# Minibinder variants against a DUF2493 domain-containing protein

The target is a DUF2493 domain-containing protein from Actinomycetes.

Target sequence: MRILVTGSRAWQDVDAIVDALDEAYFGSQCQEPVTVVHGGCPDGADIMAAAWIRRTRDAGWAITEERHPADWQKHGKAAGFRRNAEMVDAGADLCLAFINPCSKRGCPDPQPHGSHGASHTADLAEKAGIPVRRFPARDTRGGDAA

Starting binder: NPMKDMMEILMYNIKKGRNVAREYIKRLIKEAKKSLKEMEKDPKANKKDYDDMKELLKELEKSLQ

The predicted pose of the binder on its target:
Amino acid sequence: MRILVTGSRAWQDVDAIVDALDEAYFGSQCQEPVTVVHGGCPDGADIMAAAWIRRTRDAGWAITEERHPADWQKHGKAAGFRRNAEMVDAGADLCLAFINPCSKRGCPDPQPHGSHGASHTADLAEKAGIPVRRFPARDTRGGDAA
Amino acid sequence: NPMKDMMEILMYNIKKGRNVAREYIKRLIKEAKKSLKEMEKDPKANKKDYDDMKELLKELEKSLQ
Repeated sequence: MRILVTGSRAWQDVDAIVDALDEAYFGSQCQEPVTVVHGGCPDGADIMAAAWIRRTRDAGWAITEERHPADWQKHGKAAGFRRNAEMVDAGADLCLAFINPCSKRGCPDPQPHGSHGASHTADLAEKAGIPVRRFPARDTRGGDAA
Repeated sequence: NPMKDMMEILMYNIKKGRNVAREYIKRLIKEAKKSLKEMEKDPKANKKDYDDMKELLKELEKSLQ
């Protein structure tokens, strides 16, 4: 089983990462080997996924890490998007996407790169037929805020 | 400490209603009970190892309450 993790470098909610990966592994799997695929970024969702992988593997479960770092020297500004396409093309059984929400009502145009990169990966995964779970969950605001 | 980390992960997932974690604990309980029975039959068995296994079994059973 292959789980693709993508997300914002500014993602801060570690518990969301842990709970989503725990649900994917302990919610439906029993002792099967799992590969977790991510971009290898030193911040945000990628580093939190790496921490989950290390802790879960060290506790005795069959977890493998597959990292896809961007090659900024070779591809310059396009390296992040090319790396994200490569991850999707390698295939996955599930995509977990951790995307900071647009900042507020009347939102100015978001900065095009960080948040758009994670959204782009999730969109590519959907187009490739990979099941995608987006976080924060869409209906969480309607249910708990009331 | 791999055992402590394993127990924390399993207990968290049991509280979230994840059956795989519960079945994993049940398997560990079965193995711990078997080990205790083997130690009870072996006059060379280490008492500290026996007492440690009994304490582990108590923790495992408590996690399923």

All structures are predicted, and each binding change is computed from them rather than measured.

## Step 1: M6→K + Y12→R

In the binder's first helix, M6 rests against target W61 and Y12 hydrogen-bonds to target D19. Both are replaced, and what follows is a large predicted enhancement of binding. The variant becomes the incumbent, the design that further replacements build on.

K6 touches target A59 and W61, while R12 meets target V18 and forms a salt bridge with D22. The charge pair probably helps, though this step cannot separate the replacements.

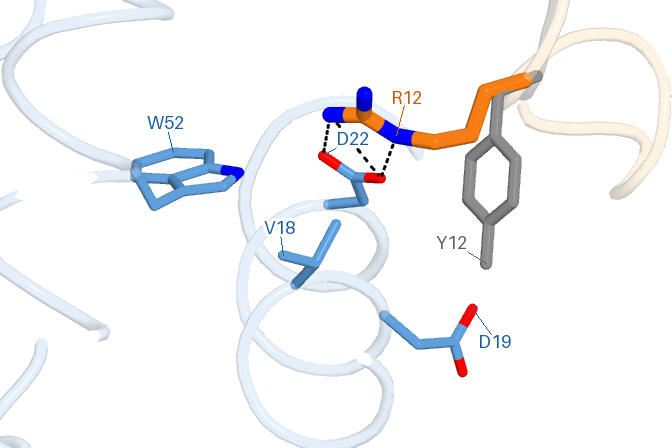
Y12→R, with the old side chain gray, the new one orange, and target V18, D19, D22 and W52 blue. Throughout, dashed lines are the polar contacts of just the one model drawn; the text follows the consensus of the predictions, so the two can differ.

## Step 2: R18→D

Binder loop residue R18 pairs with target D19, D22 and E23 and lies against F26 and G27. Judged against the incumbent, the computed effect of aspartate is a large reduction in binding. R18 stays.

The variant has no reliably predicted placement, plausibly because the acidic patch repels the new negative charge.

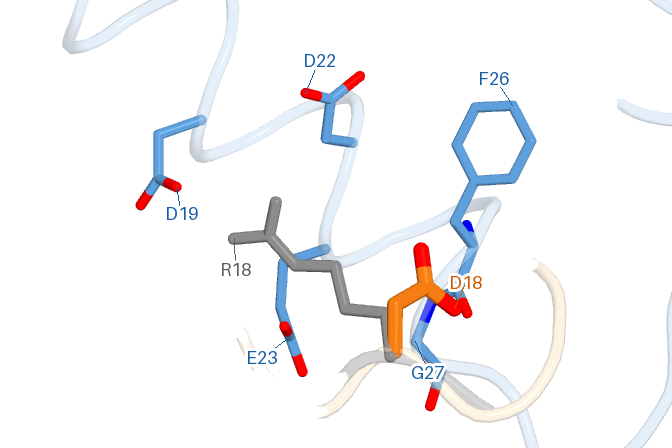
R18→D overlaid on the earlier pose, near target D19, D22 and E23.

## Step 3: N19→L

N19, in the binder loop, hydrogen-bonds to the backbone of target F26 and Q29. Introducing leucine is predicted to raise binding, and it is kept.

L19 leans on target F26, and binder Y24 gains contacts with target C30 and Q31 and a hydrogen bond to W61. Added nonpolar contact may outweigh the lost bonds.

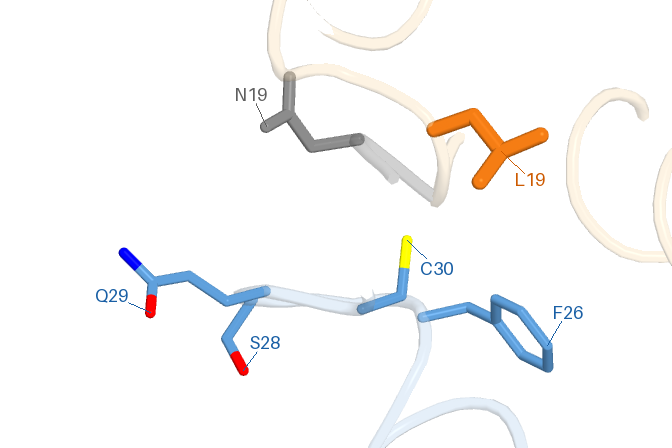
N19→L beside target F26, S28, Q29 and C30.

## Step 4: R18→A + Y24→H

Binder R18 engages the target's acidic patch, while Y24, in the second helix, contacts target C30, Q31 and W61. Swap in alanine and histidine and the modelled binder ends up much weaker. The incumbent stands.

A18 has no lasting contact, H24 reaches target F26, W61 and the Y25 backbone, and the binder shifts. Losing arginine's salt bridges is a likely contributor.

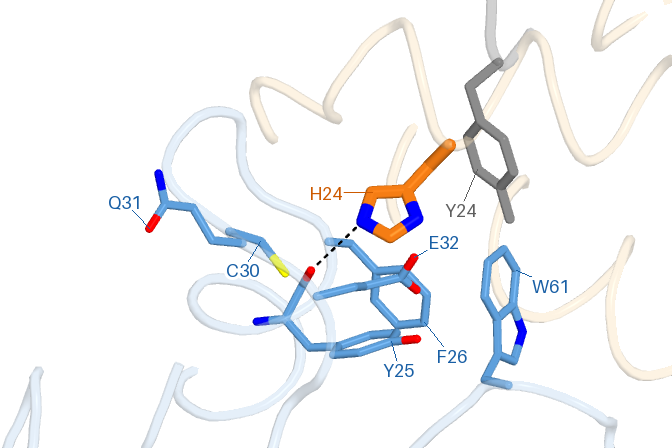
Y24→H among target Y25, F26, C30, Q31 and W61.

## Step 5: R12→Y

Binder R12 pairs with target D22, despite sitting near the target's positive R55. Tyrosine is restored, and a large predicted impairment follows. R12 stays.

Y12 only grazes target D19 and D22, the pose moves, and binder D5 and E8 lose their bridges to target R55. This isolates position 12, where pairing with the acid appears to outweigh the nearby like charge.

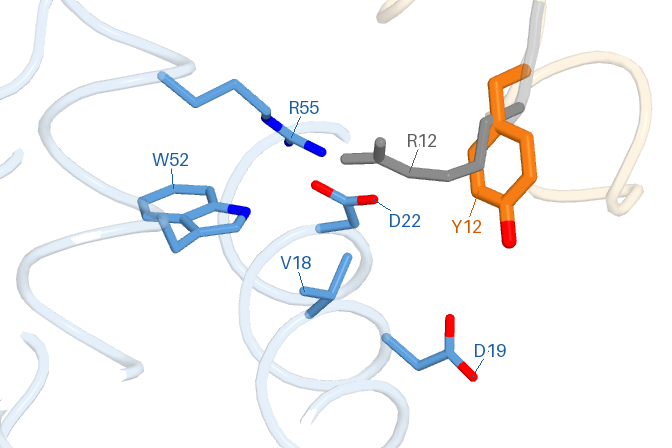
R12→Y near target D19, D22 and R55.

## Step 6: R18→H + Y24→Q

Binder R18 bridges to target D19, D22 and E23, and binder Y24 hydrogen-bonds to target W61. The modelled effect of replacing both is reduced binding, so neither replacement is kept.

H18 touches target D22 and E23 without salt bridges, and Q24 skims target Y25, F26 and C30. Histidine, mostly uncharged, probably substitutes only partly for arginine.

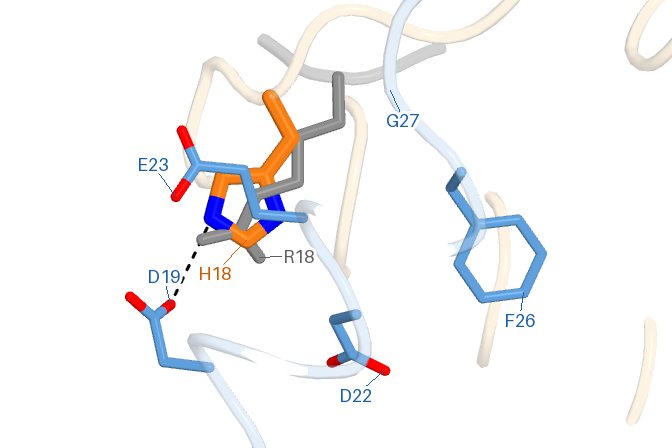
R18→H facing target D19, D22 and E23.

## Step 7: L10→F

L10, in the binder's first helix, sits against target W61. Introducing phenylalanine is expected to lower binding, so leucine remains.

F10 still meets target W61, but binder Y24 loses its hydrogen bond there. The larger ring may disturb the fit around the tryptophan.

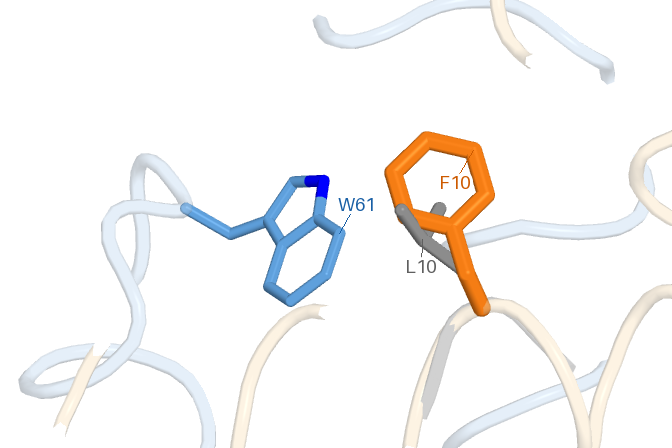
L10→F next to target W61.

## Step 8: R18→A + Y24→L

Binder R18 spans the acidic patch, and Y24 lies against target C30, Q31 and W61. Swap in alanine and leucine and predicted binding ends up far weaker. Both are dropped.

L24 contacts target F26 and W61, A18 has no stable partner, and the pose shifts. The resemblance to step 4 points toward the shared alanine without isolating it.

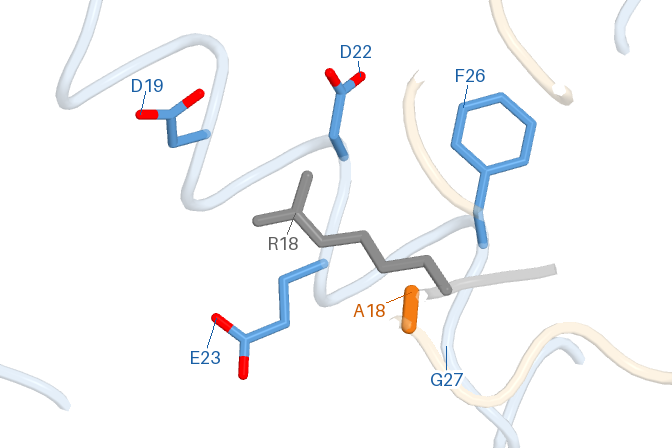
R18→A with target D19, D22, E23 and F26.

## Step 9: D5→N

D5, early in the binder's first helix, forms a salt bridge with target R55. It becomes asparagine, and computed binding is impaired. D5 stays.

N5 merely brushes target R55 and A59. Since the two side chains are similar in size, the missing charge is the likely cause.

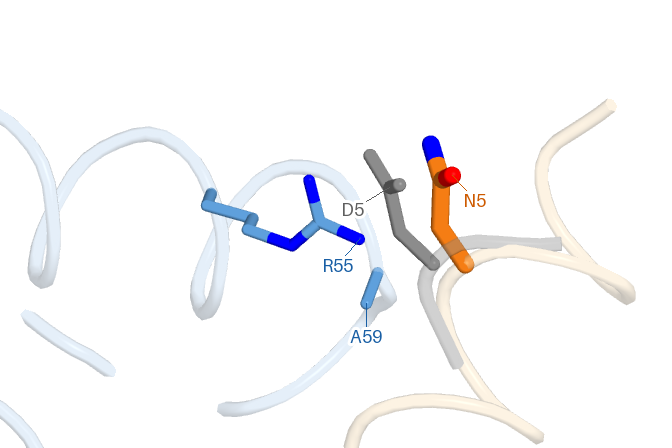
D5→N near target R55 and A59.

## Step 10: I9→M

I9, in the binder's first helix, nestles against target F26 and W61. Against the incumbent, the predicted effect of methionine is a large reduction in binding. I9 stays.

M9 keeps target F26 but trades W61 for T56, and the bridges to target R55 disappear. Branched isoleucine may fit these rings better than a long, flexible chain.

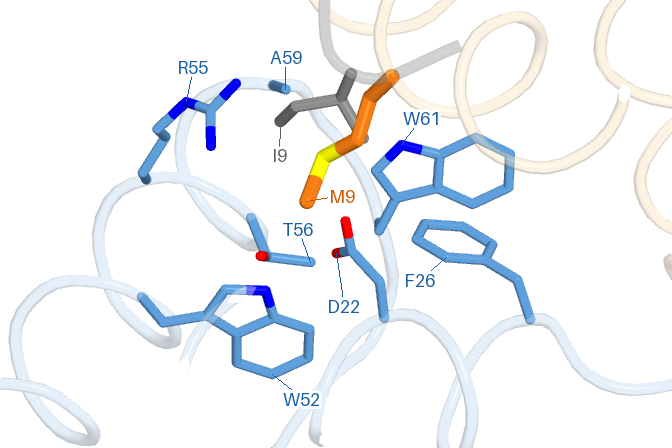
I9→M among target F26, R55, T56 and W61.

## Step 11: N13→Q + L19→V

Binder N13, in the first helix, touches target D22 and F26, and binder L19 also meets that ring. Introducing glutamine and valine is predicted to lower binding sharply. The incumbent holds.

Q13 adds a hydrogen bond to target D22 and V19 makes a backbone bond with target S28, but the bridges to target R55 break. The new bonds apparently fail to compensate, and either replacement could be responsible.

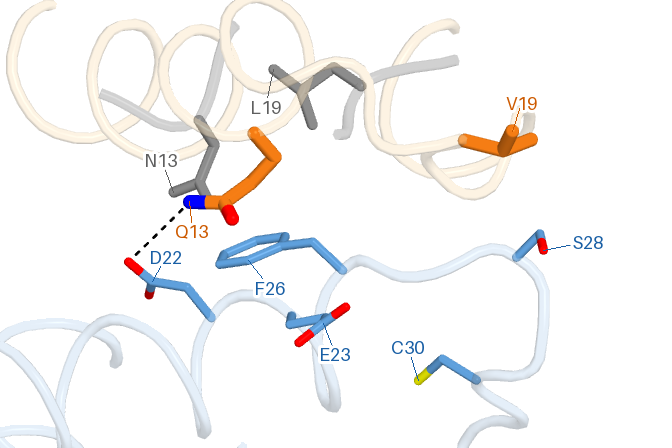
N13→Q + L19→V beside target D22, F26 and S28.

## Step 12: Y24→V + L28→V

In the binder's second helix, Y24 contacts target C30, Q31 and W61, while L28 has no consistent partner. Swap in two valines and the modelled binder ends up stronger, becoming the incumbent.

Both valines touch target W61, and binder K6 reaches target A59 and the G60 backbone. Nonpolar packing around the tryptophan may offset the salt bridges lost, including those to target R55.

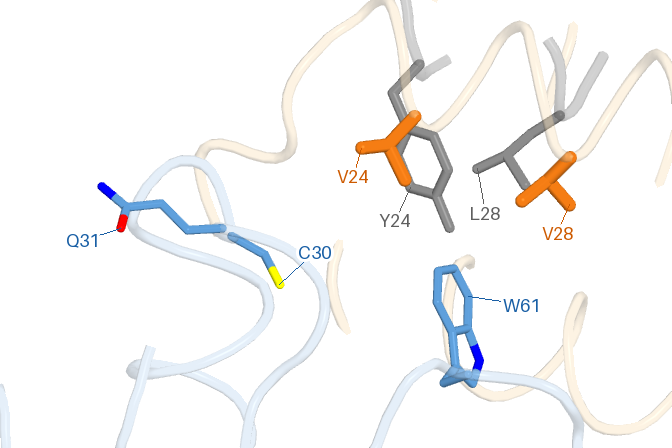
Y24→V + L28→V with target C30, Q31 and W61.

## Step 13: L10→V + R12→M

Binder L10 touches target W61, and binder R12 pairs with target D22. Both are replaced, and a large computed impairment follows. Neither replacement is carried forward.

V10 meets target F26 and W61, M12 scarcely reaches the target, and binder I9 loses target W61. Removing the charge probably hurts, as in step 5, though valine may contribute.

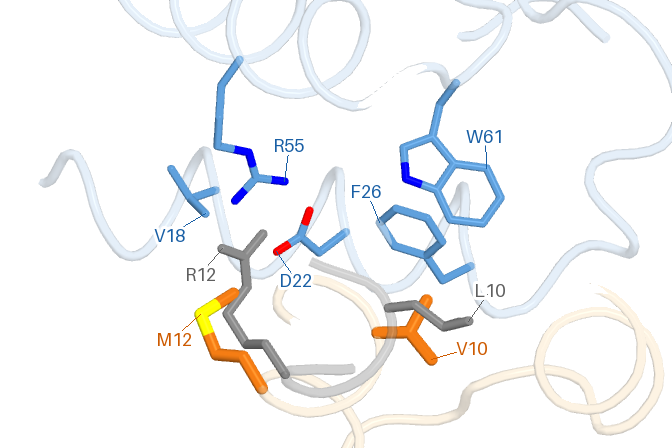
L10→V + R12→M near target D22, F26, R55 and W61.

## Step 14: L19→N

Binder L19 now only grazes target F26 and G27. The predicted effect of restoring asparagine is about neutral, and the incumbent keeps leucine.

N19 lightly touches the same residues and target Q29. Leucine's earlier advantage seems to depend on packing that has since loosened.

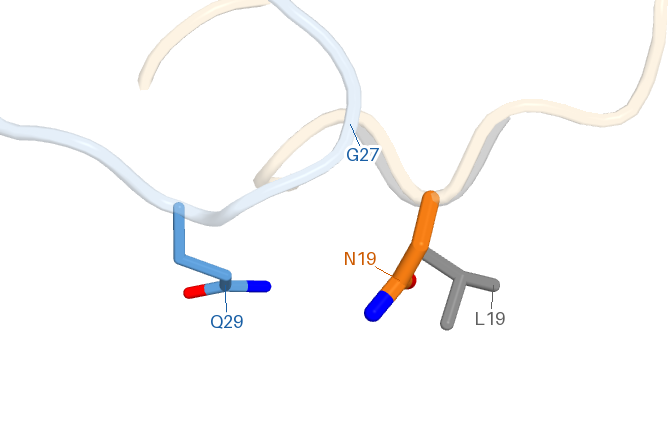
L19→N beside target G27 and Q29.

## Step 15: K6→R

Binder K6 lies along target A59, G60 and W61, hydrogen-bonding to the G60 backbone. Introducing arginine is predicted to raise binding, giving a new incumbent.

R6 bonds to the backbones of both target A59 and G60, and binder D5 and E8 regain their bridges to target R55. Arginine's broad hydrogen-bonding head may hold this end of the helix more firmly.

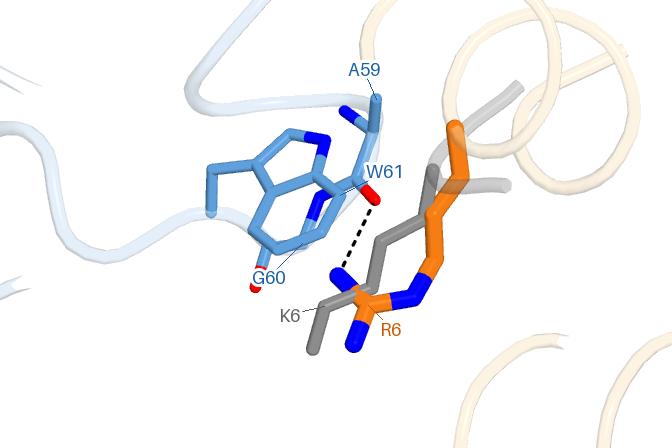
K6→R against target A59, G60 and W61.

## Step 16: I9→G + V20→P

Binder I9 contacts target F26, R55, T56 and W61, while V20, in the binder loop, skims target F26 and Q31. Swap in glycine and proline and expected binding ends up far weaker. Both are dropped.

G9 makes no sustained contact, P20 hardly reaches target F26, and the bridges to target R55 vanish. Glycine probably leaves a gap and loosens the helix, though proline's share is unknown.

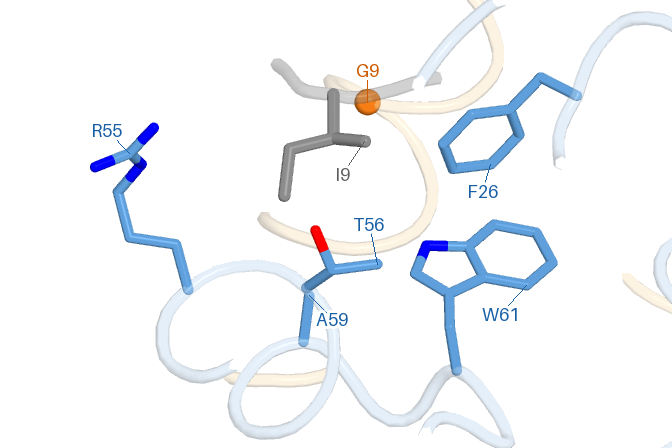
I9→G among target F26, R55, T56 and W61.

## Step 17: N13→V

Binder N13 rests on target D22 and F26. It becomes valine, and what follows is a large predicted impairment. N13 stays.

V13 touches the same residues, so its own contacts do not explain the result. Binder R18 loses contacts with target D19, D22 and F26, suggesting an indirect effect on the loop.

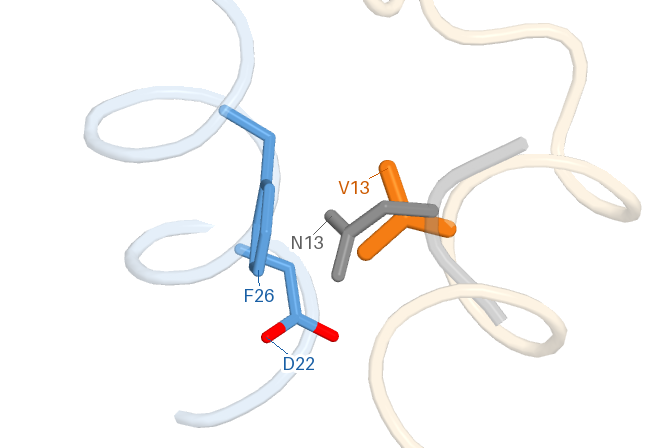
N13→V next to target D22 and F26.

## The final design and what the target wants

The best design comes from step 15 and is predicted to bind far better than the start. It carries M6→R + Y12→R + N19→L + Y24→V + L28→V.

Final binder: NPMKDRMEILMRNIKKGRLVAREVIKRVIKEAKKSLKEMEKDPKANKKDYDDMKELLKELEKSLQ

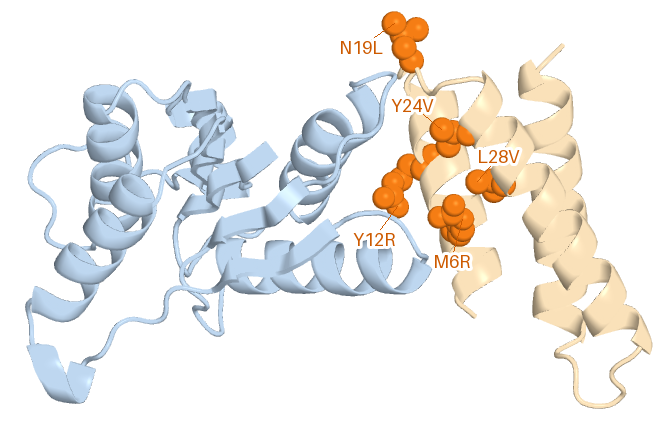
The final complex, with the target pale blue, the binder pale orange and the changed side chains as orange spheres.

The predictions favor arginine at binder positions 12 and 18, facing the target's acidic patch of D19, D22 and E23, with asparagine nearby at 13. Earlier in the first helix, they favor arginine at 6 to bond with the backbone of target A59 and G60, and aspartate at 5, which joins binder E8 in pairing with target R55.

Around target F26 and W61, they favor aliphatic side chains: binder I9, L10, and the V24 and V28 pair, tested only together. Position 19 accepts leucine or asparagine once those valines are present.

The predictions argue against an acid at 18, tyrosine at 12, valine at 13, a neutral amide at 5, methionine at 9 and phenylalanine at 10. Each lowers computed binding on its own, even where the new side chain still touches the target.